Biochemist: The binder covers a sheet of strands, with neighboring helices and loops, on the PsbP C-terminal domain-containing protein from Devosia sp. Root635.

The target is: MENRAMTPARLTAVILFSVLATADGYAAPFQDPRSGIRVDVGDAYAIASEPVAGQPDASMIFINPRDTRHPFVPDSQTPMCVFTQWPDADFASMTQAEIDADAPNWPADIVADMAGTAALESAAPFEHQGLAGMEVVTRLTQSVTNEDYLVFFALATPAGRASLACAATDETLADALPVYRRVRDGITLPQ

The starting 63-residue minibinder is: MLFFFDMEIFERFRDILFAFYDDDDDPDDLDDDEEIALYYIFYLILWFNDNFFSKRIKKRRKR

Here is the predicted structure of the unmutated complex.
């Protein structure tokens, strides 16, 4: 028995609303109504957002070049980049200065329980909207996917954790990083 | 904090992603290996996003 209850027409209707909102001839940035996150990365990209099941206050924003699969991971079905905003009570009780002072610890935190799955390749600080952030390149050590790296740009505010994640291969990482940093720079967190 | 893995949300993510390529019609069918890879990457993204704050921040609060 084949399940055909998931019809293309329902997906088409949802996508048409999103595409129409982002395909306006005026170069208006995408704004996610749930999180208030604004994405201004130019007309070459398609942008969609979804809530996360089981995490109703979280948002995911998908960023991918129009009309193509992942440009830096051959045959990948994942979006080029995924931005996640996640409320967190621990950060809500901190000042931004306390959060920024903590950022240098984040690369080690990200890989701490990931032995055999991911390893830290590099980490570098950046500044975005006056916030301290960390660019973390992890090497994926499991042979499950075509992705060799997950590049992770981590930020936080009292509104929560925010991150941009973008995959690459051994062959593409060097070419991909400048592109991913430009996507990061096009994202605006609400103040 | 524990993430709840839900097959329905990954199917929605897959269907949304394919609309980036699709002017008219159905998303491409994923084979089983492609679906596993997609879930694995999203699982890592959500895990990394959760992992870099919770344990160490809680320890500092207990002081």
């Amino acid at each position: 028995m084949e399940n055909r209850a998931m019809t293309p027409a329902r997906l088409t209707a949802v996508i048409l609303f999103s595409v129409l909102a982002t395909a306006d001839g005026y170069a208006a940035p995408f704004q996610d109504p749930r999180s208030g996150i604004r994405v201004d990365v130019g007309d070459a990209y398609a942008i969609a957002s979804e809530p996360v099941a089981g995490q109703p206050d979280a948002s995911m924003i998908f960023i991918n070049p129009r009309d193509t699969r992942h440009p830096f991971v051959p045959d990948s079905q994942t979006p080029m980049c995924v931005f996640t905003q996640w409320p967190d009570a621990d950060f809500a009780s901190m000042t931004q200065a306390e959060i920024d002072a903590d950022a240098p610890n984040w690369p080690a935190d990200i890989v701490a329980d990931m032995a055999g799955t991911a390893a830290l390749e590099s980490a570098a600080p950046f500044e975005h909207q006056g916030l301290a952030g960390m660019e973390v390149v992890t090497r994926l050590t499991q042979s499950v996917t075509n992705e060799d790296y997950l590049v992770f740009f981590a930020l936080a505010t009292p509104a929560g954790r925010a991150s941009l994640a973008c995959a690459a291969t051994d062959e593409t990482l060097a070419d991909a990083l400048p592109v991913y940093r430009r996507v990061r720079d096009g994202i605006t967190l609400p103040q | 904090m524990l993430f709840f893995f839900d097959m329905e949300i990954f199917e929605r993510f897959r269907d949304i992603l394919f609309a980036f390529y699709d002017d008219d019609d159905d998303p491409d069918d994923l084979d089983d290996d492609e679906e596993i890879a997609l879930y694995y990457i999203f699982y890592l993204i959500l895990w990394f996003n959760d992992n870099f704050f919770s344990k160490r921040i809680k320890k500092r609060r207990k002081r």

Structural biologist: That is our baseline until a mutant improves on it. All structures and outcomes here are computed, not measured.

Biochemist: Is binding lost with lysine in place of the binder's Trp47?

Structural biologist: No, a gain is predicted, and this becomes the baseline. Both side chains touch target Met114 from helix 2, while binder Asn49 and Asn51 gain contacts with target Phe152 and Ile110, respectively. A large ring seems unnecessary here.

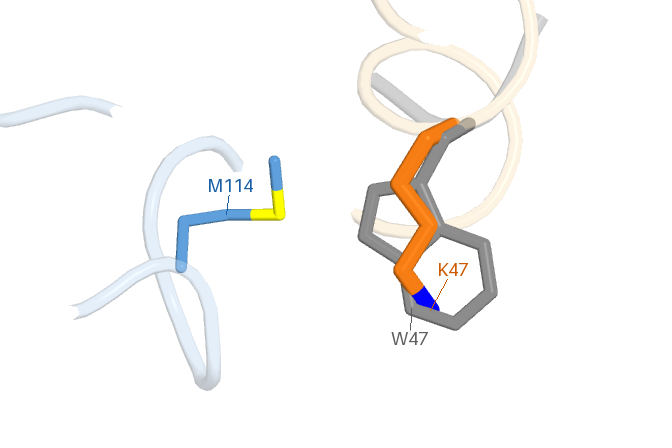
Lysine (orange) in place of Trp47 (gray), with target Met114 (blue). Throughout, dashed lines are the polar contacts of just the one model drawn; the description keeps to bonds found in a majority of the models.

Biochemist: Could tyrosine in place of Phe48, with alanine in place of Phe52, weaken the interaction?

Structural biologist: Yes, severely: no reliable complex is predicted. Binder Phe48 fills a hydrophobic pocket including target Ile110, Leu150 and Phe152, while binder Phe52 meets target Trp106. Burying a hydroxyl or removing a ring could each be costly.

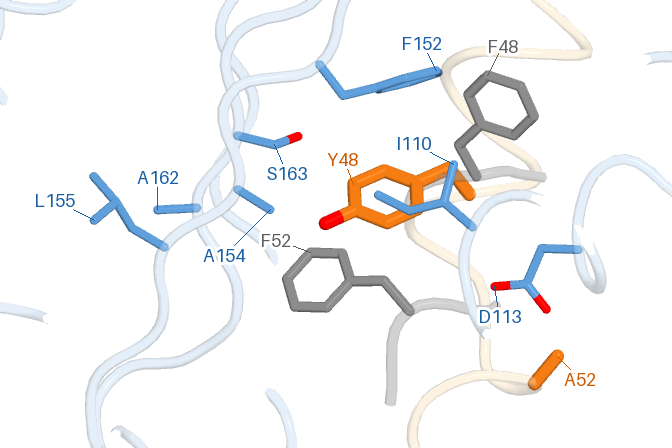
Tyrosine and alanine in place of Phe48 and Phe52, with target Ile110 and Phe152.

Biochemist: Which direction does binding move with arginine, methionine and tyrosine in place of Ala19, Phe20 and Phe52?

Structural biologist: Upward in the predictions, so all three carry forward. In helix 1, Arg19 has no steady partner and Met20 still meets target Phe62. The binder's loop residue Tyr52 keeps its ring packing and adds hydrogen bonds to the backbone of target Leu155 and Ala162. That may explain the gain, though no substitution is isolated.

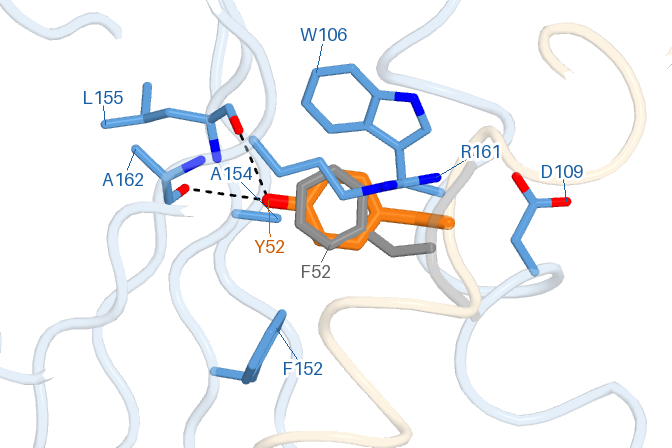
Tyrosine in place of Phe52, with target Trp106, Leu155 and Ala162.

Biochemist: Is binding lost with serine in place of Phe48?

Structural biologist: Yes, predicted binding declines sharply, with no convincing placement. Small, polar serine would presumably leave the target's hydrophobic pocket unfilled.

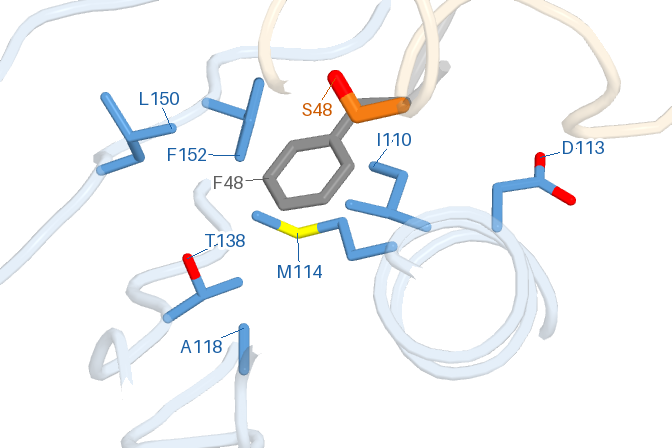
Serine in place of Phe48, with target Ile110, Met114 and Phe152.

Biochemist: Could isoleucine in place of Met1, with glutamine in place of Ile41, weaken the interaction?

Structural biologist: Yes, it is predicted to be much weaker, and the binder shifts. Position 1 has no steady contact either way. In helix 2, Ile41 touches target Thr78, Thr145 and Glu147, whereas glutamine keeps only Thr78, suggesting a loss of nonpolar packing.

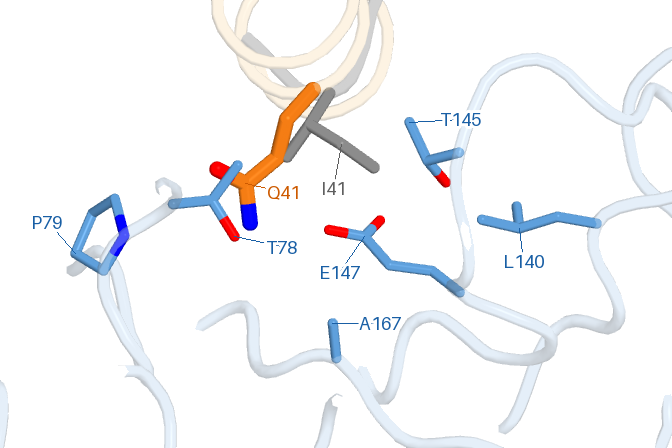
Glutamine in place of Ile41, with target Thr78, Thr145 and Glu147.

Biochemist: Where does binding go with lysine in place of Met1 and leucines in place of Ile41 and Phe42?

Structural biologist: Steeply downward in the model, which cannot place the binder reliably. Leucine is hydrophobic too, so shape may matter where Ile41 meets target Thr145 or Phe42 meets target Met60. The three effects cannot be separated.

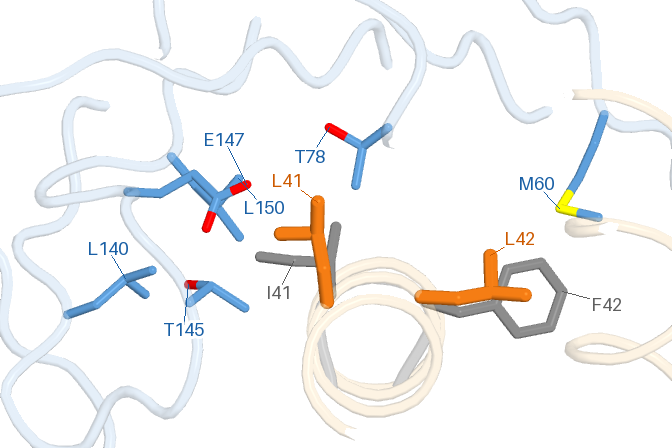
Leucines in place of Ile41 and Phe42, with target Met60 and Thr145.

Biochemist: Is binding lost with tyrosine, methionine and proline in place of Arg12, Glu34 and Arg61?

Structural biologist: Yes, a large decline is predicted, with no dependable complex. The arginines' salt bridges to target Glu50 and Asp90 become impossible, and proline may disturb helix 3. Binder Glu34 only grazes target Gln77, making it a less obvious cause.

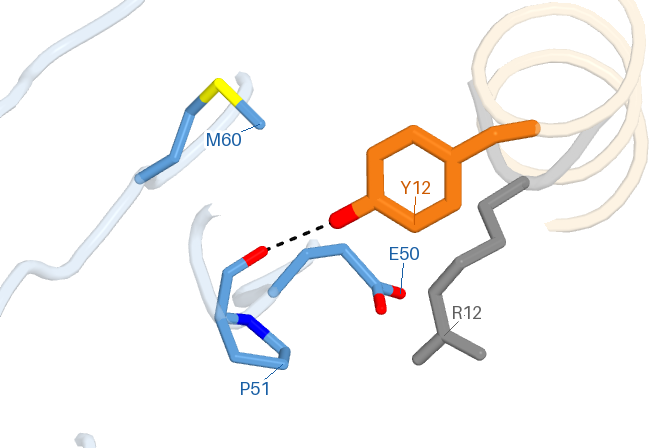
Tyrosine in place of Arg12, with target Glu50.

Biochemist: Could leucine in place of Asn49 weaken the interaction?

Structural biologist: Yes, greatly, according to the prediction, which leaves the placement uncertain. Binder Asn49 hydrogen-bonds to target Ser163. Leucine is similar in size but nonpolar, so it probably leaves that partner unsatisfied.

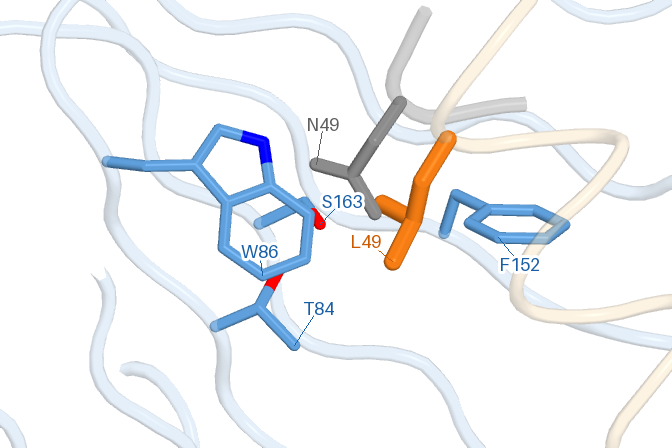
Leucine in place of Asn49, with target Thr84 and Ser163.

Biochemist: Which way does binding move with lysine in place of Phe48?

Structural biologist: Far downward, with no trustworthy complex predicted. Occupying the same pocket would bury a charge among largely nonpolar side chains, which is likely expensive.

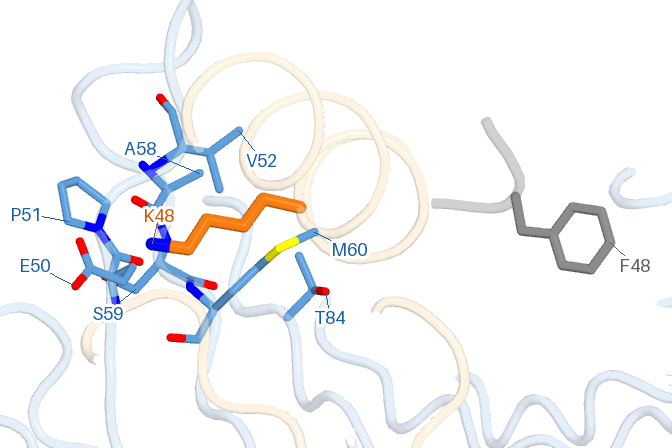
Lysine in place of Phe48, overlaid on the baseline pose, with target Glu50, Met60 and Thr84.

Biochemist: Is binding lost with leucine in place of Tyr21?

Structural biologist: No, predicted binding is about the same, so the baseline keeps tyrosine. Leucine still touches target Thr68 and Arg69 from helix 1. The lost contact with target Asn64 and hydrogen bond to target Gln77's backbone appear dispensable.

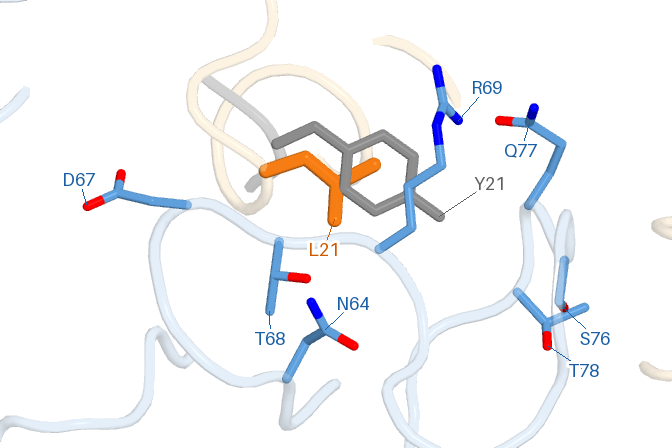
Leucine in place of Tyr21, with target Thr68, Arg69 and Gln77.

Biochemist: Could phenylalanine, valine and tryptophan in place of Leu17, Ile41 and Phe53 weaken the interaction?

Structural biologist: Yes, it is expected to be far weaker, with no clear docking. Binder Leu17 rests against target Pro79, and binder Phe53 against target Phe91 and Met94. Larger residues might crowd either site, while valine might underfill isoleucine's space.

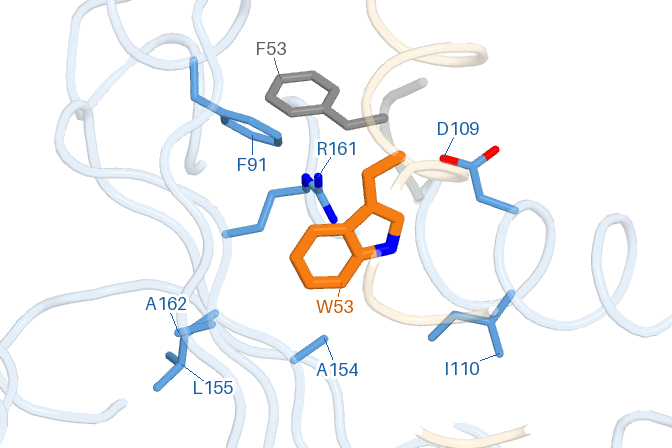
Tryptophan in place of Phe53, with target Phe91 and Asp109.

Biochemist: Which direction does binding move with phenylalanine in place of Arg61?

Structural biologist: Sharply downward in the prediction. The ring reaches target Met94 and Glu98 from helix 3, but the salt bridge to target Asp90 disappears, and binder Lys47 and Asn51 lose their links to target Asp113. The new contacts apparently cannot compensate.

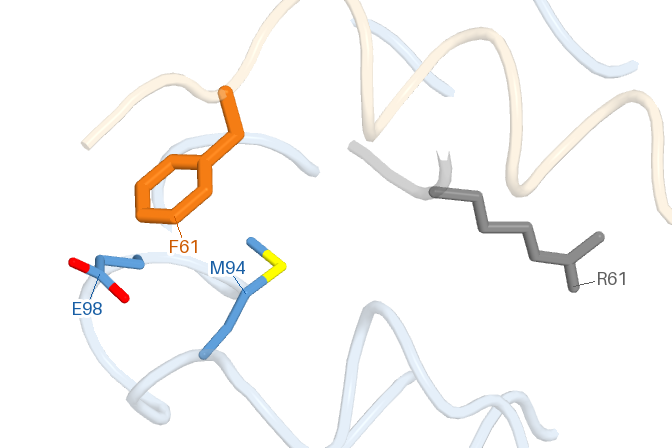
Phenylalanine in place of Arg61, with the baseline binder overlaid on the new pose, beside target Met94 and Glu98.

Biochemist: Is binding lost with tryptophan in place of Leu44 and arginine in place of Lys47?

Structural biologist: Yes, modelled binding falls heavily, and the arrangement is unresolved. Tryptophan may be too bulky where leucine meets target Leu140. Arginine retains the charge that pairs with target Asp113, but could still contribute.

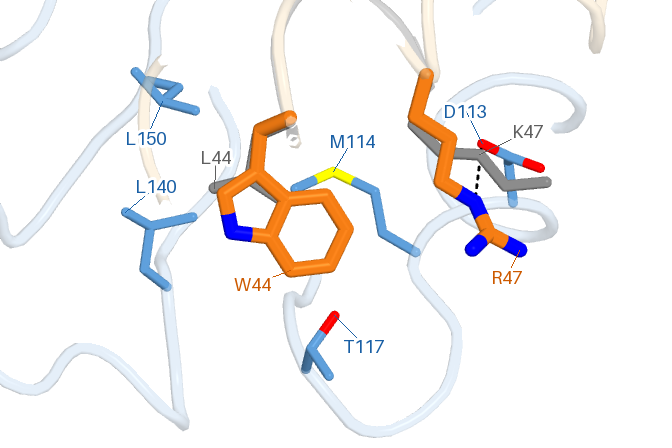
Tryptophan and arginine in place of Leu44 and Lys47, with target Asp113 and Leu140.

Biochemist: Could phenylalanine in place of Leu17, with alanine in place of Tyr52, weaken the interaction?

Structural biologist: Yes, drastically, with no credible complex predicted. Alanine can supply neither tyrosine's packing against target Trp106 nor its hydroxyl. Each substitution also appears in another poor mutant, but never alone, so either could be responsible.

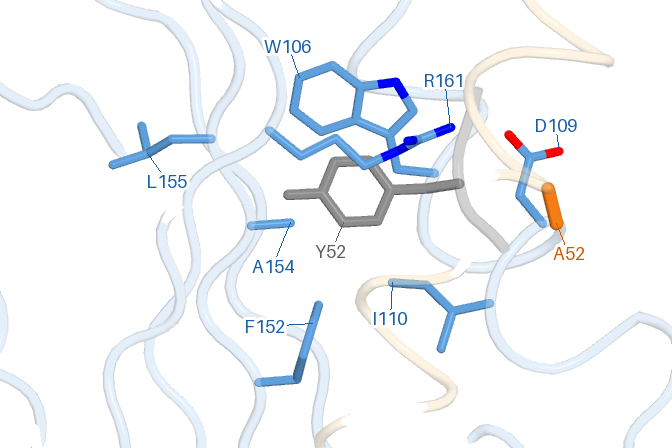
Alanine in place of Tyr52, overlaid on the baseline pose, with target Trp106 and Phe152.

Biochemist: Where does binding go with leucine in place of Phe13 and histidine in place of Asn49?

Structural biologist: Strongly upward in the predictions, and both join the baseline. Binder Leu13 keeps its contact with target Phe62 and adds Glu50 and Met60. Binder His49 preserves the hydrogen bonds to target Ser163 and Arg161, trading packing against Phe152 for Trp86, Arg161 and Ala162. A polar ring may suit this site by both bonding and packing, though either substitution could drive the gain.

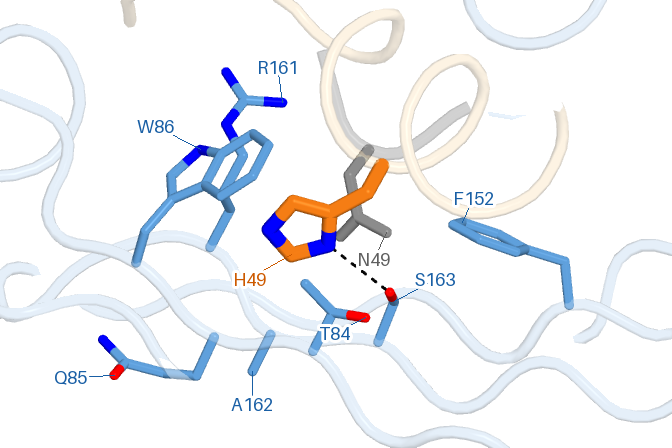
Histidine in place of Asn49, with target Trp86, Arg161 and Ser163.

Biochemist: Which design is best overall?

Structural biologist: The one carrying Leu13, Arg19, Met20, Lys47, His49 and Tyr52, predicted to bind far better than the start: MLFFFDMEIFERLRDILFRMYDDDDDPDDLDDDEEIALYYIFYLILKFHDNYFSKRIKKRRKR

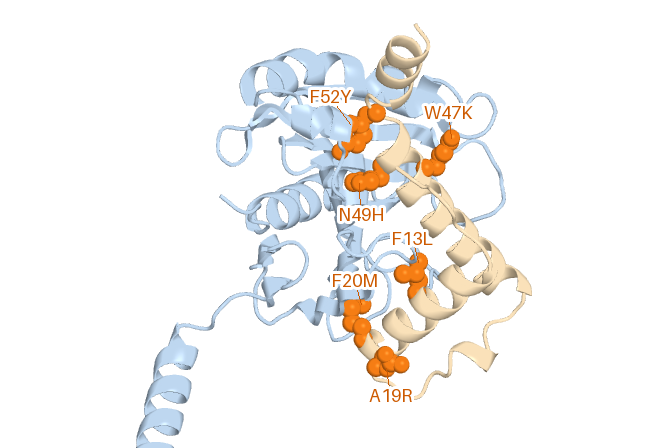
The final complex, with the target pale blue, the binder pale orange and substituted side chains as orange spheres.

Biochemist: What does this target want from a binder?

Structural biologist: The predictions favor a hydrophobic core around binder Phe48, probably supported by Ile41 and Leu44, with helix 1 covering target Met60 and Phe62. Beside it, they favor rings that also hydrogen-bond, such as binder His49 and Tyr52. Positive side chains suit the target's acidic residues, most clearly binder Arg61, and plausibly Arg12 and Lys47. They argue against small polar or charged residues at binder position 48, a nonpolar one at 49, and losing the charge at 61. More tentatively, avoid removing the ring at 52 or reshaping position 41.